How does a binder cover exposed hydrophobic side chains when charged ones sit right beside them? Burying a leucine is usually favorable, but burying a glutamate or arginine without a polar partner carries a cost. That is the problem posed by this site on a thioredoxin-like fold domain-containing protein from Granulosicoccus, where helices and loops present both kinds of residue. All structures and binding effects described here are predicted by computation, not measured.

The target sequence, which may be one domain of the protein, is: MLPELILYFREGCHLCEDMEQLLGELLEPDTFHLTRVDIDEDPVLRERYNVRVPVLSLVRLSQNRGSETGAHLEPIAVRSIADLPSDDEQIVLSEHFLDLEAVREALASYNRKLLAACTSPAE

The starting binder is a 120-residue nanobody: QVQLQESGGGLVQAGGSLRLSCAASGSISSINLMGWYRQAPGKEREQVAGITPSGVTGYADSVKGRFTISRDNDTVYLQMNSLKPEDTAVYYCAAYRLPRDLLLPLEIYWGQGTQVTVSS

In silico complex, binder last:
């Protein structure tokens, strides 16, 4: 189960292109999924992210998404703008320039939480 | 176990250019990213530019179009053009070793810094 990263971007944004390229170079491709969200496709996203792009966020593992025992932690699948996580369901990791230290720490914390759920005593 | 030696700082008039160099030595075979940071008096250290071994680059918005990062073997360069007084800072070279295992902390190596002063 791979962590889901969301890159909020705008067409023609050089900083957005830089961030995506660095992600591909500096992180192993099999350690995360990347969802790219064009903020200009939704007026609410445009208002929220207009001058902030690129924004890179991590979709949280959520026990409140119907996990009954804590053994079924799963990321939110993001396939369209309608499926985007709310502010409580994601963590902003970087804005404008890739903060590699923050991204790696967040992915490591995500994986530790997932591992702990798998090794928890069965209830 | 990684040493970084910076050079090329100095005093320059606004609109001028400088070229910083950072030579890496030691256990450098697994370095995944090298780059430049800067810190002006009373401000937090900020990223300026970075480059990967394959040549993928990234720049802070404040320097894009004016600064160019490049690499020749174990030496990384920062060409700074159209310098402004707000570029005045100590510039630090940084190198990152990224363990494949995300549970292991990344390692960051720092140079001692080189002063860049841009007079108006």

Residues are numbered sequentially along each chain, without an antibody numbering scheme. At the start, the binder's CDR2 loop lies against target Q21, L22, E25 and L26, its CDR3 reaches target L100, E101 and R104, and its framework meets target F97. Every mutation is in the binder, and each round is compared with the running best, initially this starting design.

What happens with N32H, in CDR1, where the asparagine only grazes target L26? The mutation is expected to hurt. Histidine makes the same marginal contact, so the contacts do not explain the loss, and the starting design stays in place.

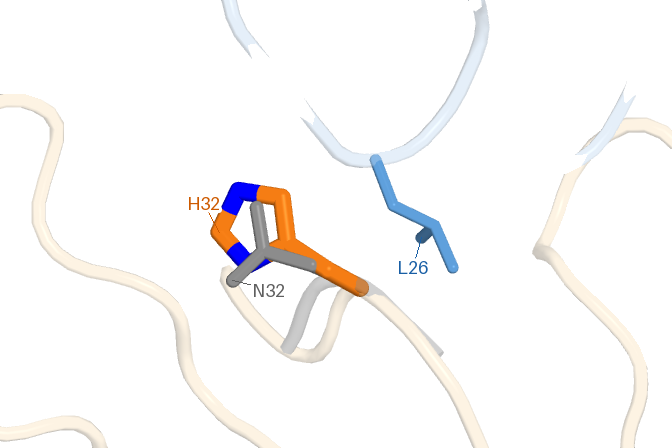
N32H is shown near target L26, with the old side chain in gray, the new one in orange and the target in blue. In every panel, a dashed line is a polar contact in that particular model; only those that persist from model to model count as bonds in the text.

How does L33Y fare, given that this CDR1 leucine rests against target L26? It is expected to help, and it enters the running best. Tyrosine keeps the contact with L26 and also reaches target L100. The longer aromatic side chain probably benefits from spanning two leucines that belong to different helices.

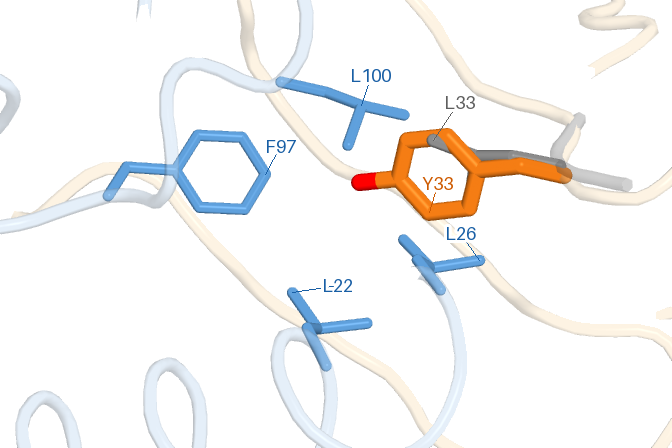
L33Y is shown with target L22, L26, F97 and L100.

In CDR2, G58 has no side chain and only brushes target D18, L22 and F97. What does G58Q do? This mutation is expected to help and is carried forward alongside Y33. Glutamine packs against target L22, F97 and L98 and forms a hydrogen bond to the backbone of that L98. Elsewhere, binder D61 trades its contact with target L15 for a hydrogen bond to target H96, and binder K64 loses its salt bridge to target D18. The likely gain is that glutamine fills a hydrophobic space while giving a backbone group a polar partner.

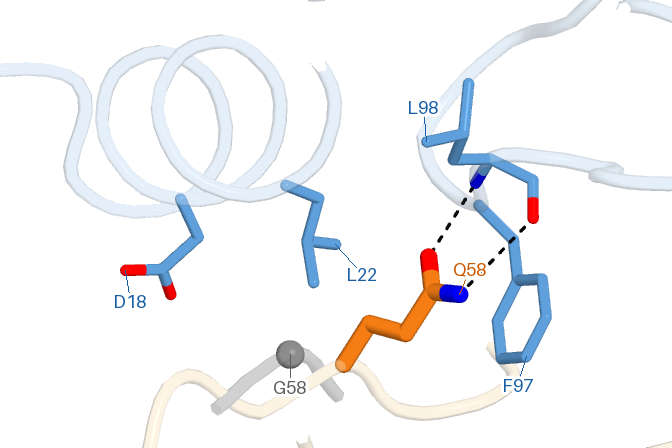
G58Q is shown with target D18, L22, F97 and L98.

The binder has its own L98, in CDR3, which leans on target L26. What follows from L98I? No real change in binding is predicted, so leucine stays. Isoleucine contacts target L100 and R104 in place of L26, while binder L103 loses touch with target A108. One set of packing contacts seems to be exchanged for another of similar value.

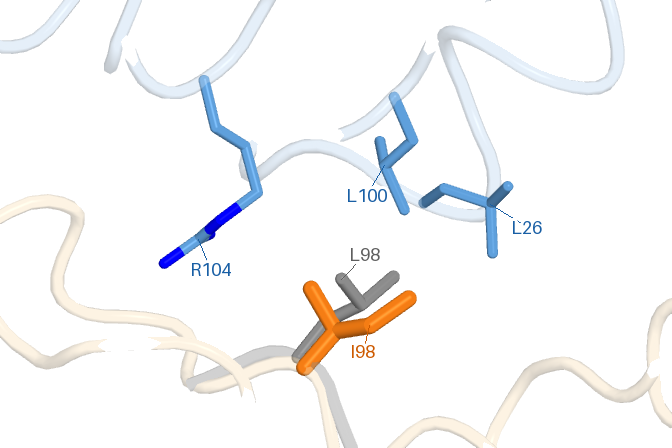
Binder L98I is shown with target L26, L100 and R104.

What is the effect of Y33F, which takes the hydroxyl off the tyrosine lying across target L26 and L100? Losing that group is expected to hurt, and Y33 is retained. Phenylalanine touches the same two leucines, so the packing partners do not account for the difference. The hydroxyl may suit a partly exposed edge of the interface, although no hydrogen bond from it to the target is evident.

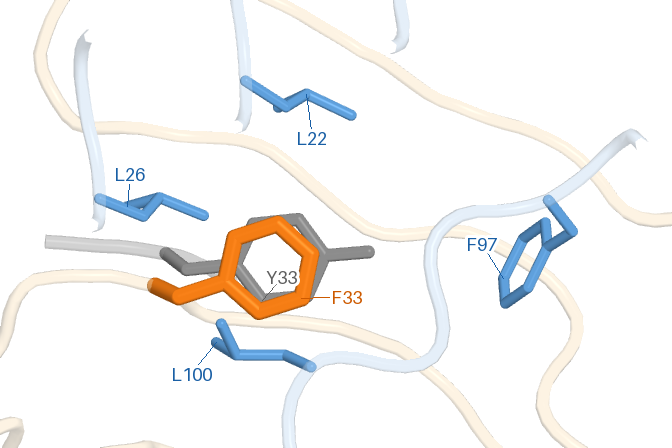
Y33F is shown with target L22, L26, F97 and L100.

How do T57L, L98M and L106V perform together? Beforehand, T57 in CDR2 skims target D18 and L22, binder L98 sits on target L26, and L106 in CDR3 lies against target E101 and R104. The combination is expected to hurt and is dropped. L57 remains peripheral, M98 adds target L100 and R104, and the shorter V106 keeps R104 but loses E101. Binder Y96 picks up E101, while binder T52 stops packing against target E25 and binder L103 leaves target A108. The losses may outweigh methionine's wider reach, but no single mutation can be blamed.

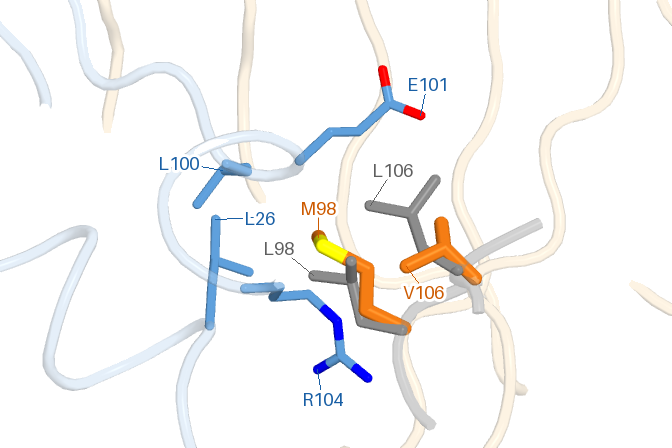
L98M and L106V are shown with target L26, L100, E101 and R104.

What comes of combining T52K, Q58R and L106W? In CDR2, T52 hydrogen-bonds to target E25 and packs against E25 and L26. Q58 contacts target L22, F97 and L98, including the backbone of L98, and L106 covers target E101 and R104. This round is expected to hurt badly, and the running best stands. The variant has no reliable predicted binding pose, so its contacts cannot be read. Lysine might look like a natural partner for E25, but all three replacements are larger and may crowd positions that already fit closely.

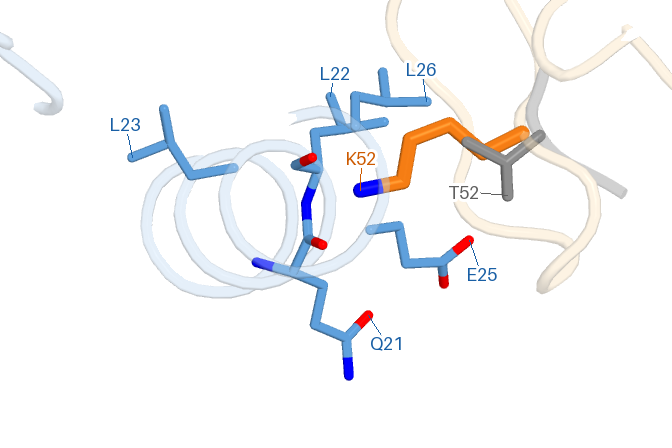
T52K is shown with target Q21, L22, L23, E25 and L26, with the variant overlaid on the earlier design's pose.

Where do Y59L, L104F and I108V lead? Y59 in CDR2 has only a glancing contact with target F97. In CDR3, L104 hydrogen-bonds through its backbone to target R104, and I108 rests on target E101. Predicted binding is about level, and none of the three is kept. L59 still only grazes F97, and F104 preserves the backbone bond, which needs no particular side chain. V108 largely withdraws from E101, but binder Y96 now packs against that glutamate and hydrogen-bonds to it, perhaps compensating. Binder L103 loses its contact with target A108.

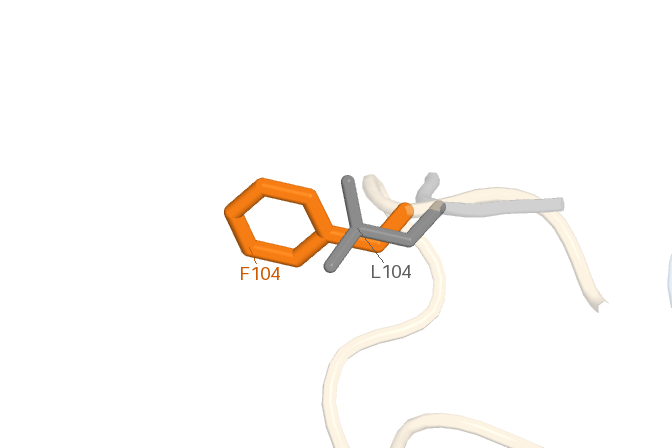
L104F is shown with no target residue close enough to be drawn.

What does N32L make of the asparagine's faint contact with target L26? It is expected to make little difference, so N32 remains. Leucine engages L26 no more closely, and the contact with target L100 passes from binder Y33 to binder L98. Added hydrophobicity probably earns nothing because this side chain stays at the margin.

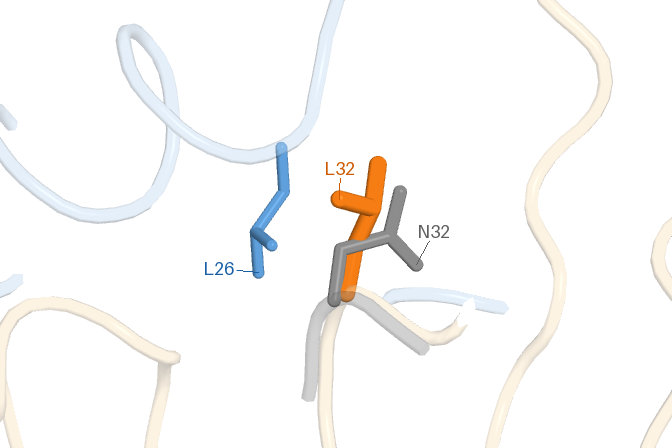
N32L is shown near target L26.

Q58 packs against target L22, F97 and L98 and bonds to the backbone of L98. How does Q58N, shorter by one methylene, compare? It is expected to hurt severely, and glutamine keeps its place. Asparagine still touches L22 and F97 but loses both the packing and the hydrogen bond to target L98. Since both side chains end in an amide, reach is the likely explanation. Together with the result for glycine, this suggests that the amide has to extend far enough to meet the target's backbone.

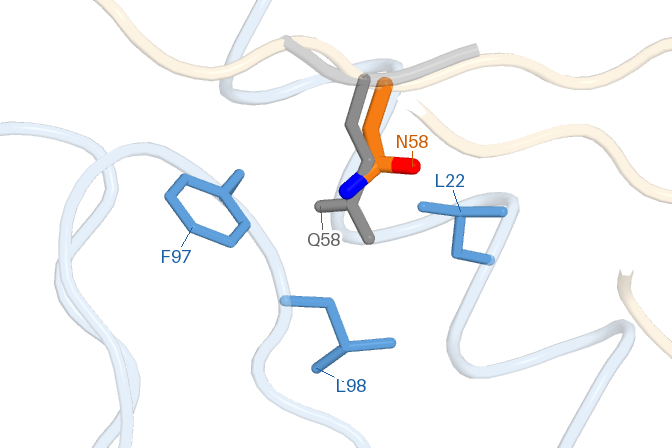
Q58N is shown with target L22, F97 and L98.

What is the result of T52R, S54K and I108H? The CDR2 residues T52 and S54 both hydrogen-bond to target E25, T52 also touches target L26, and I108 packs against target E101. The set is expected to hurt greatly and is discarded. No dependable pose emerges for the complex. Long, positive side chains may be unable to reproduce the close hydrogen bonds that small residues make to E25, despite the complementary charge. The histidine could also contribute, so the cause is unresolved.

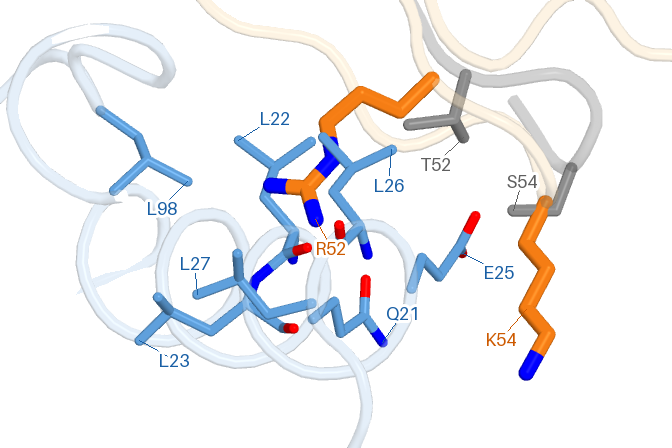
T52R and S54K are shown with target residues including L22, E25 and L26, with the variant overlaid on the earlier design's pose.

How does the design respond to V56L, Y59I and Y96H? V56 in CDR2 contacts target Q21 and L22, Y59 grazes target F97, and Y96 in CDR3 rests on target L100. Together they are expected to help, and all three join Y33 and Q58 in the running best. L56 extends its packing to target E25, I59 stays marginal, and H96 has little contact with L100. Binder A60 now meets F97, and binder L103 moves from target A108 to N111 and R112. Binder K64 loses target L15, and binder R100 loses a salt bridge to target E28. Fuller coverage of the helix by L56 is a plausible contributor, but the gain belongs to the group.

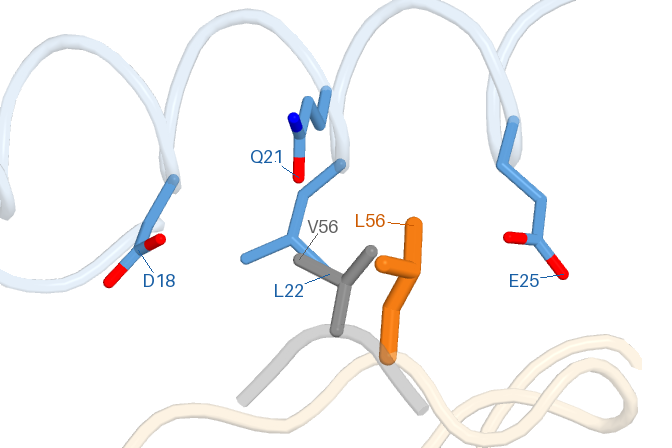
V56L is shown with target D18, Q21, L22 and E25.

At L102 in CDR3, the side chain lies against target T31. What does L102I bring? The predicted effect is negligible, and leucine is kept. Isoleucine holds on to T31 and adds target R104, L107 and N111, while binder R100 regains its salt bridge to target E28. The contacts do not explain the flat result, a reminder that touching more residues need not improve a design.

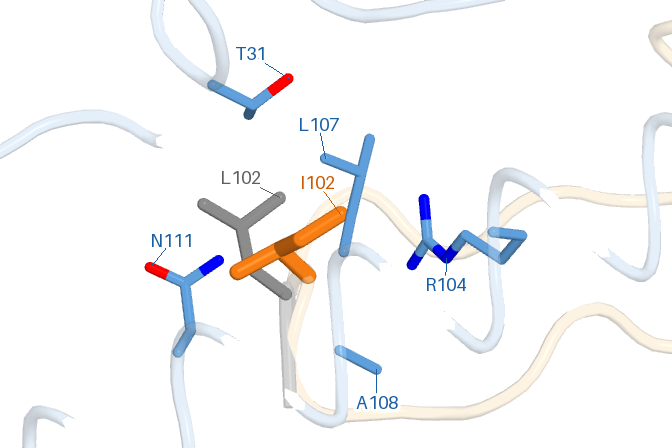
L102I is shown with target T31, R104, L107, A108 and N111.

What happens when N32S, L98I and L102I are made at once? N32 skims target L26, binder L98 now lies on target L100 and R104, and L102 contacts target T31. Binding is expected to stay much the same, so the running best is unchanged. S32 remains peripheral, I98 adds L26, and I102 adds R104 and L107. Binder R100 and L103 gain target E28 and A108, respectively. Against that, binder Y33 loses target L100, L56 loses target E25, and L103 loses target N111. These gains and losses may roughly cancel.

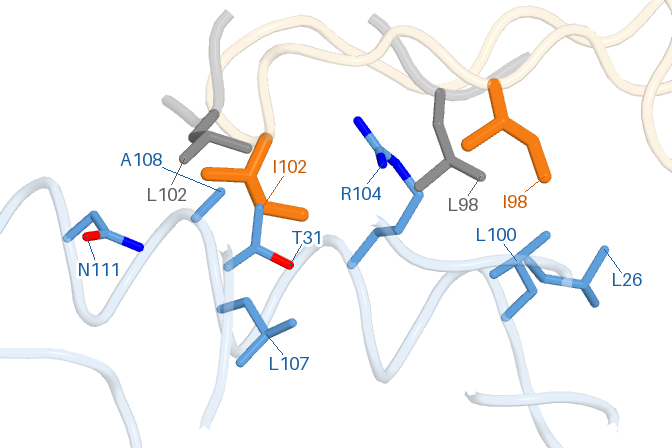
Binder L102I and L98I are shown with target residues including L26, T31, L100, R104 and L107.

L56 covers target Q21, L22 and E25. How does L56S turn out? The serine is expected to hurt and is not adopted. It forms a hydrogen bond to E25 but gives up the leucine's packing, and binder S54 loses its backbone hydrogen bond to the same glutamate. Hydrophobic bulk appears more useful here than another polar partner for E25. This supports leucine over serine, though it does not isolate leucine's advantage over valine.

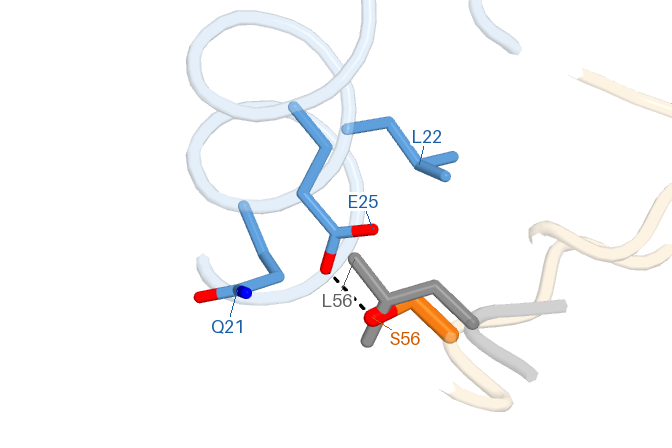
L56S is shown with target Q21, L22 and E25.

What do Y33T, P99A and L106F do as a group? Y33 spans target L26 and L100, P99 in CDR3 hydrogen-bonds through its backbone to target R104, and L106 contacts target L100, E101 and R104. They are expected to hurt substantially, and none is retained. The prediction does not settle on a trustworthy pose. Threonine may be too short to span the leucines, alanine may loosen the loop, and phenylalanine may crowd the helix, but these possibilities cannot be separated.

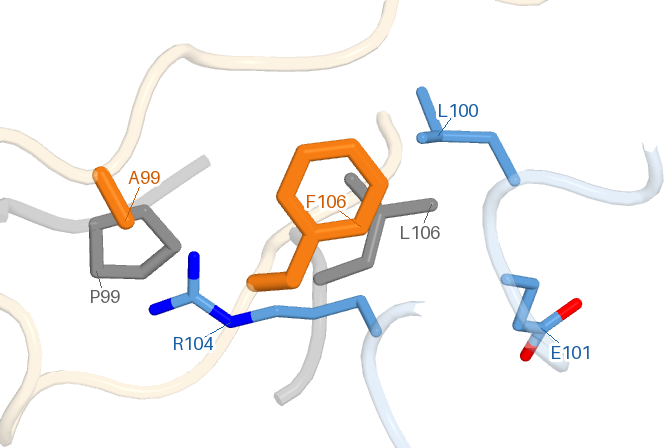
L106F and P99A are shown with target L100, E101 and R104, with the variant overlaid on the earlier design's pose.

What about M34I, at a CDR1 position with no consistent target contact? It is expected neither to help nor to hurt, and methionine stays. Isoleucine has no steady contact either, which probably explains the indifference. Elsewhere, binder R100 gains packing against target E28, while binder L103 and L106 lose target N111 and L100, respectively.

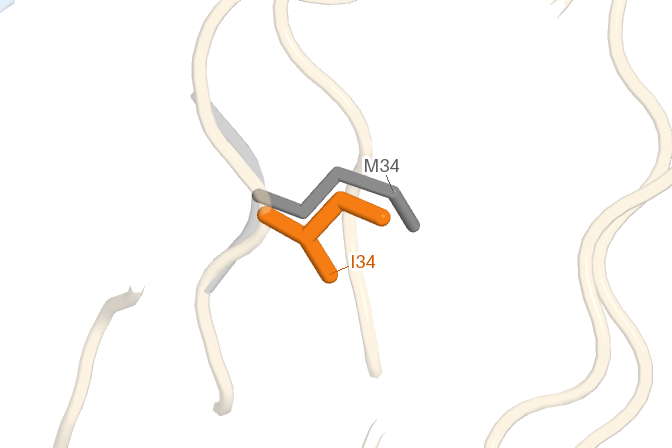
M34I is shown with no target residue near enough to be drawn.

The best design overall carries L33Y, V56L, G58Q, Y59I and Y96H. It is predicted to bind far better than the starting nanobody, and its modelled interface is a confident one.

Its sequence is: QVQLQESGGGLVQAGGSLRLSCAASGSISSINYMGWYRQAPGKEREQVAGITPSGLTQIADSVKGRFTISRDNDTVYLQMNSLKPEDTAVYYCAAHRLPRDLLLPLEIYWGQGTQVTVSS

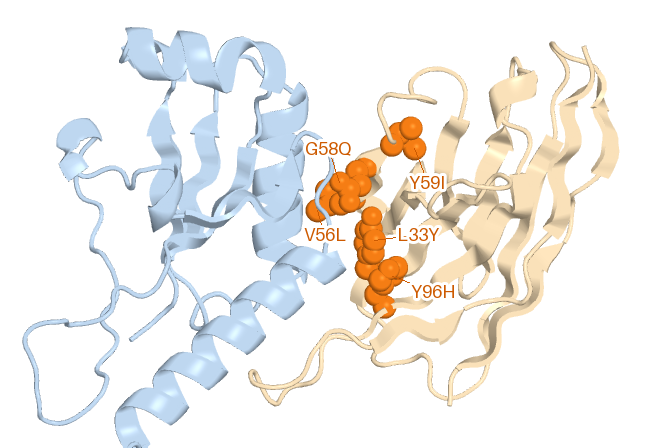
The whole final complex is shown with the target in pale blue, the binder in pale orange and the side chains that differ from the start as orange spheres.

For this target, the predictions favor hydrophobic coverage combined with well-placed, uncharged hydrogen-bonding groups. The clearest preferences are glutamine at binder position 58, long enough to pack against target L22, F97 and L98 and bond to the L98 backbone, and tyrosine at 33, lying across target L26 and L100. Leucine at 56 covers target Q21, L22 and E25, while the small hydroxyl-bearing T52 and S54 supply hydrogen bonds to E25. In CDR3, aliphatic side chains at 98, 106 and 108 lie along target L100, E101 and R104, and the backbone at 99, 101 and 104 hydrogen-bonds to R104. Leucine and isoleucine perform alike at binder positions 98 and 102.

The predictions argue against asparagine or glycine at binder position 58, phenylalanine or leucine at 33, serine at 56 and histidine at 32. They also discourage long, positive residues at 52 and 54 and aromatic or smaller replacements at 106, though those appear only in combinations and their individual effects remain uncertain.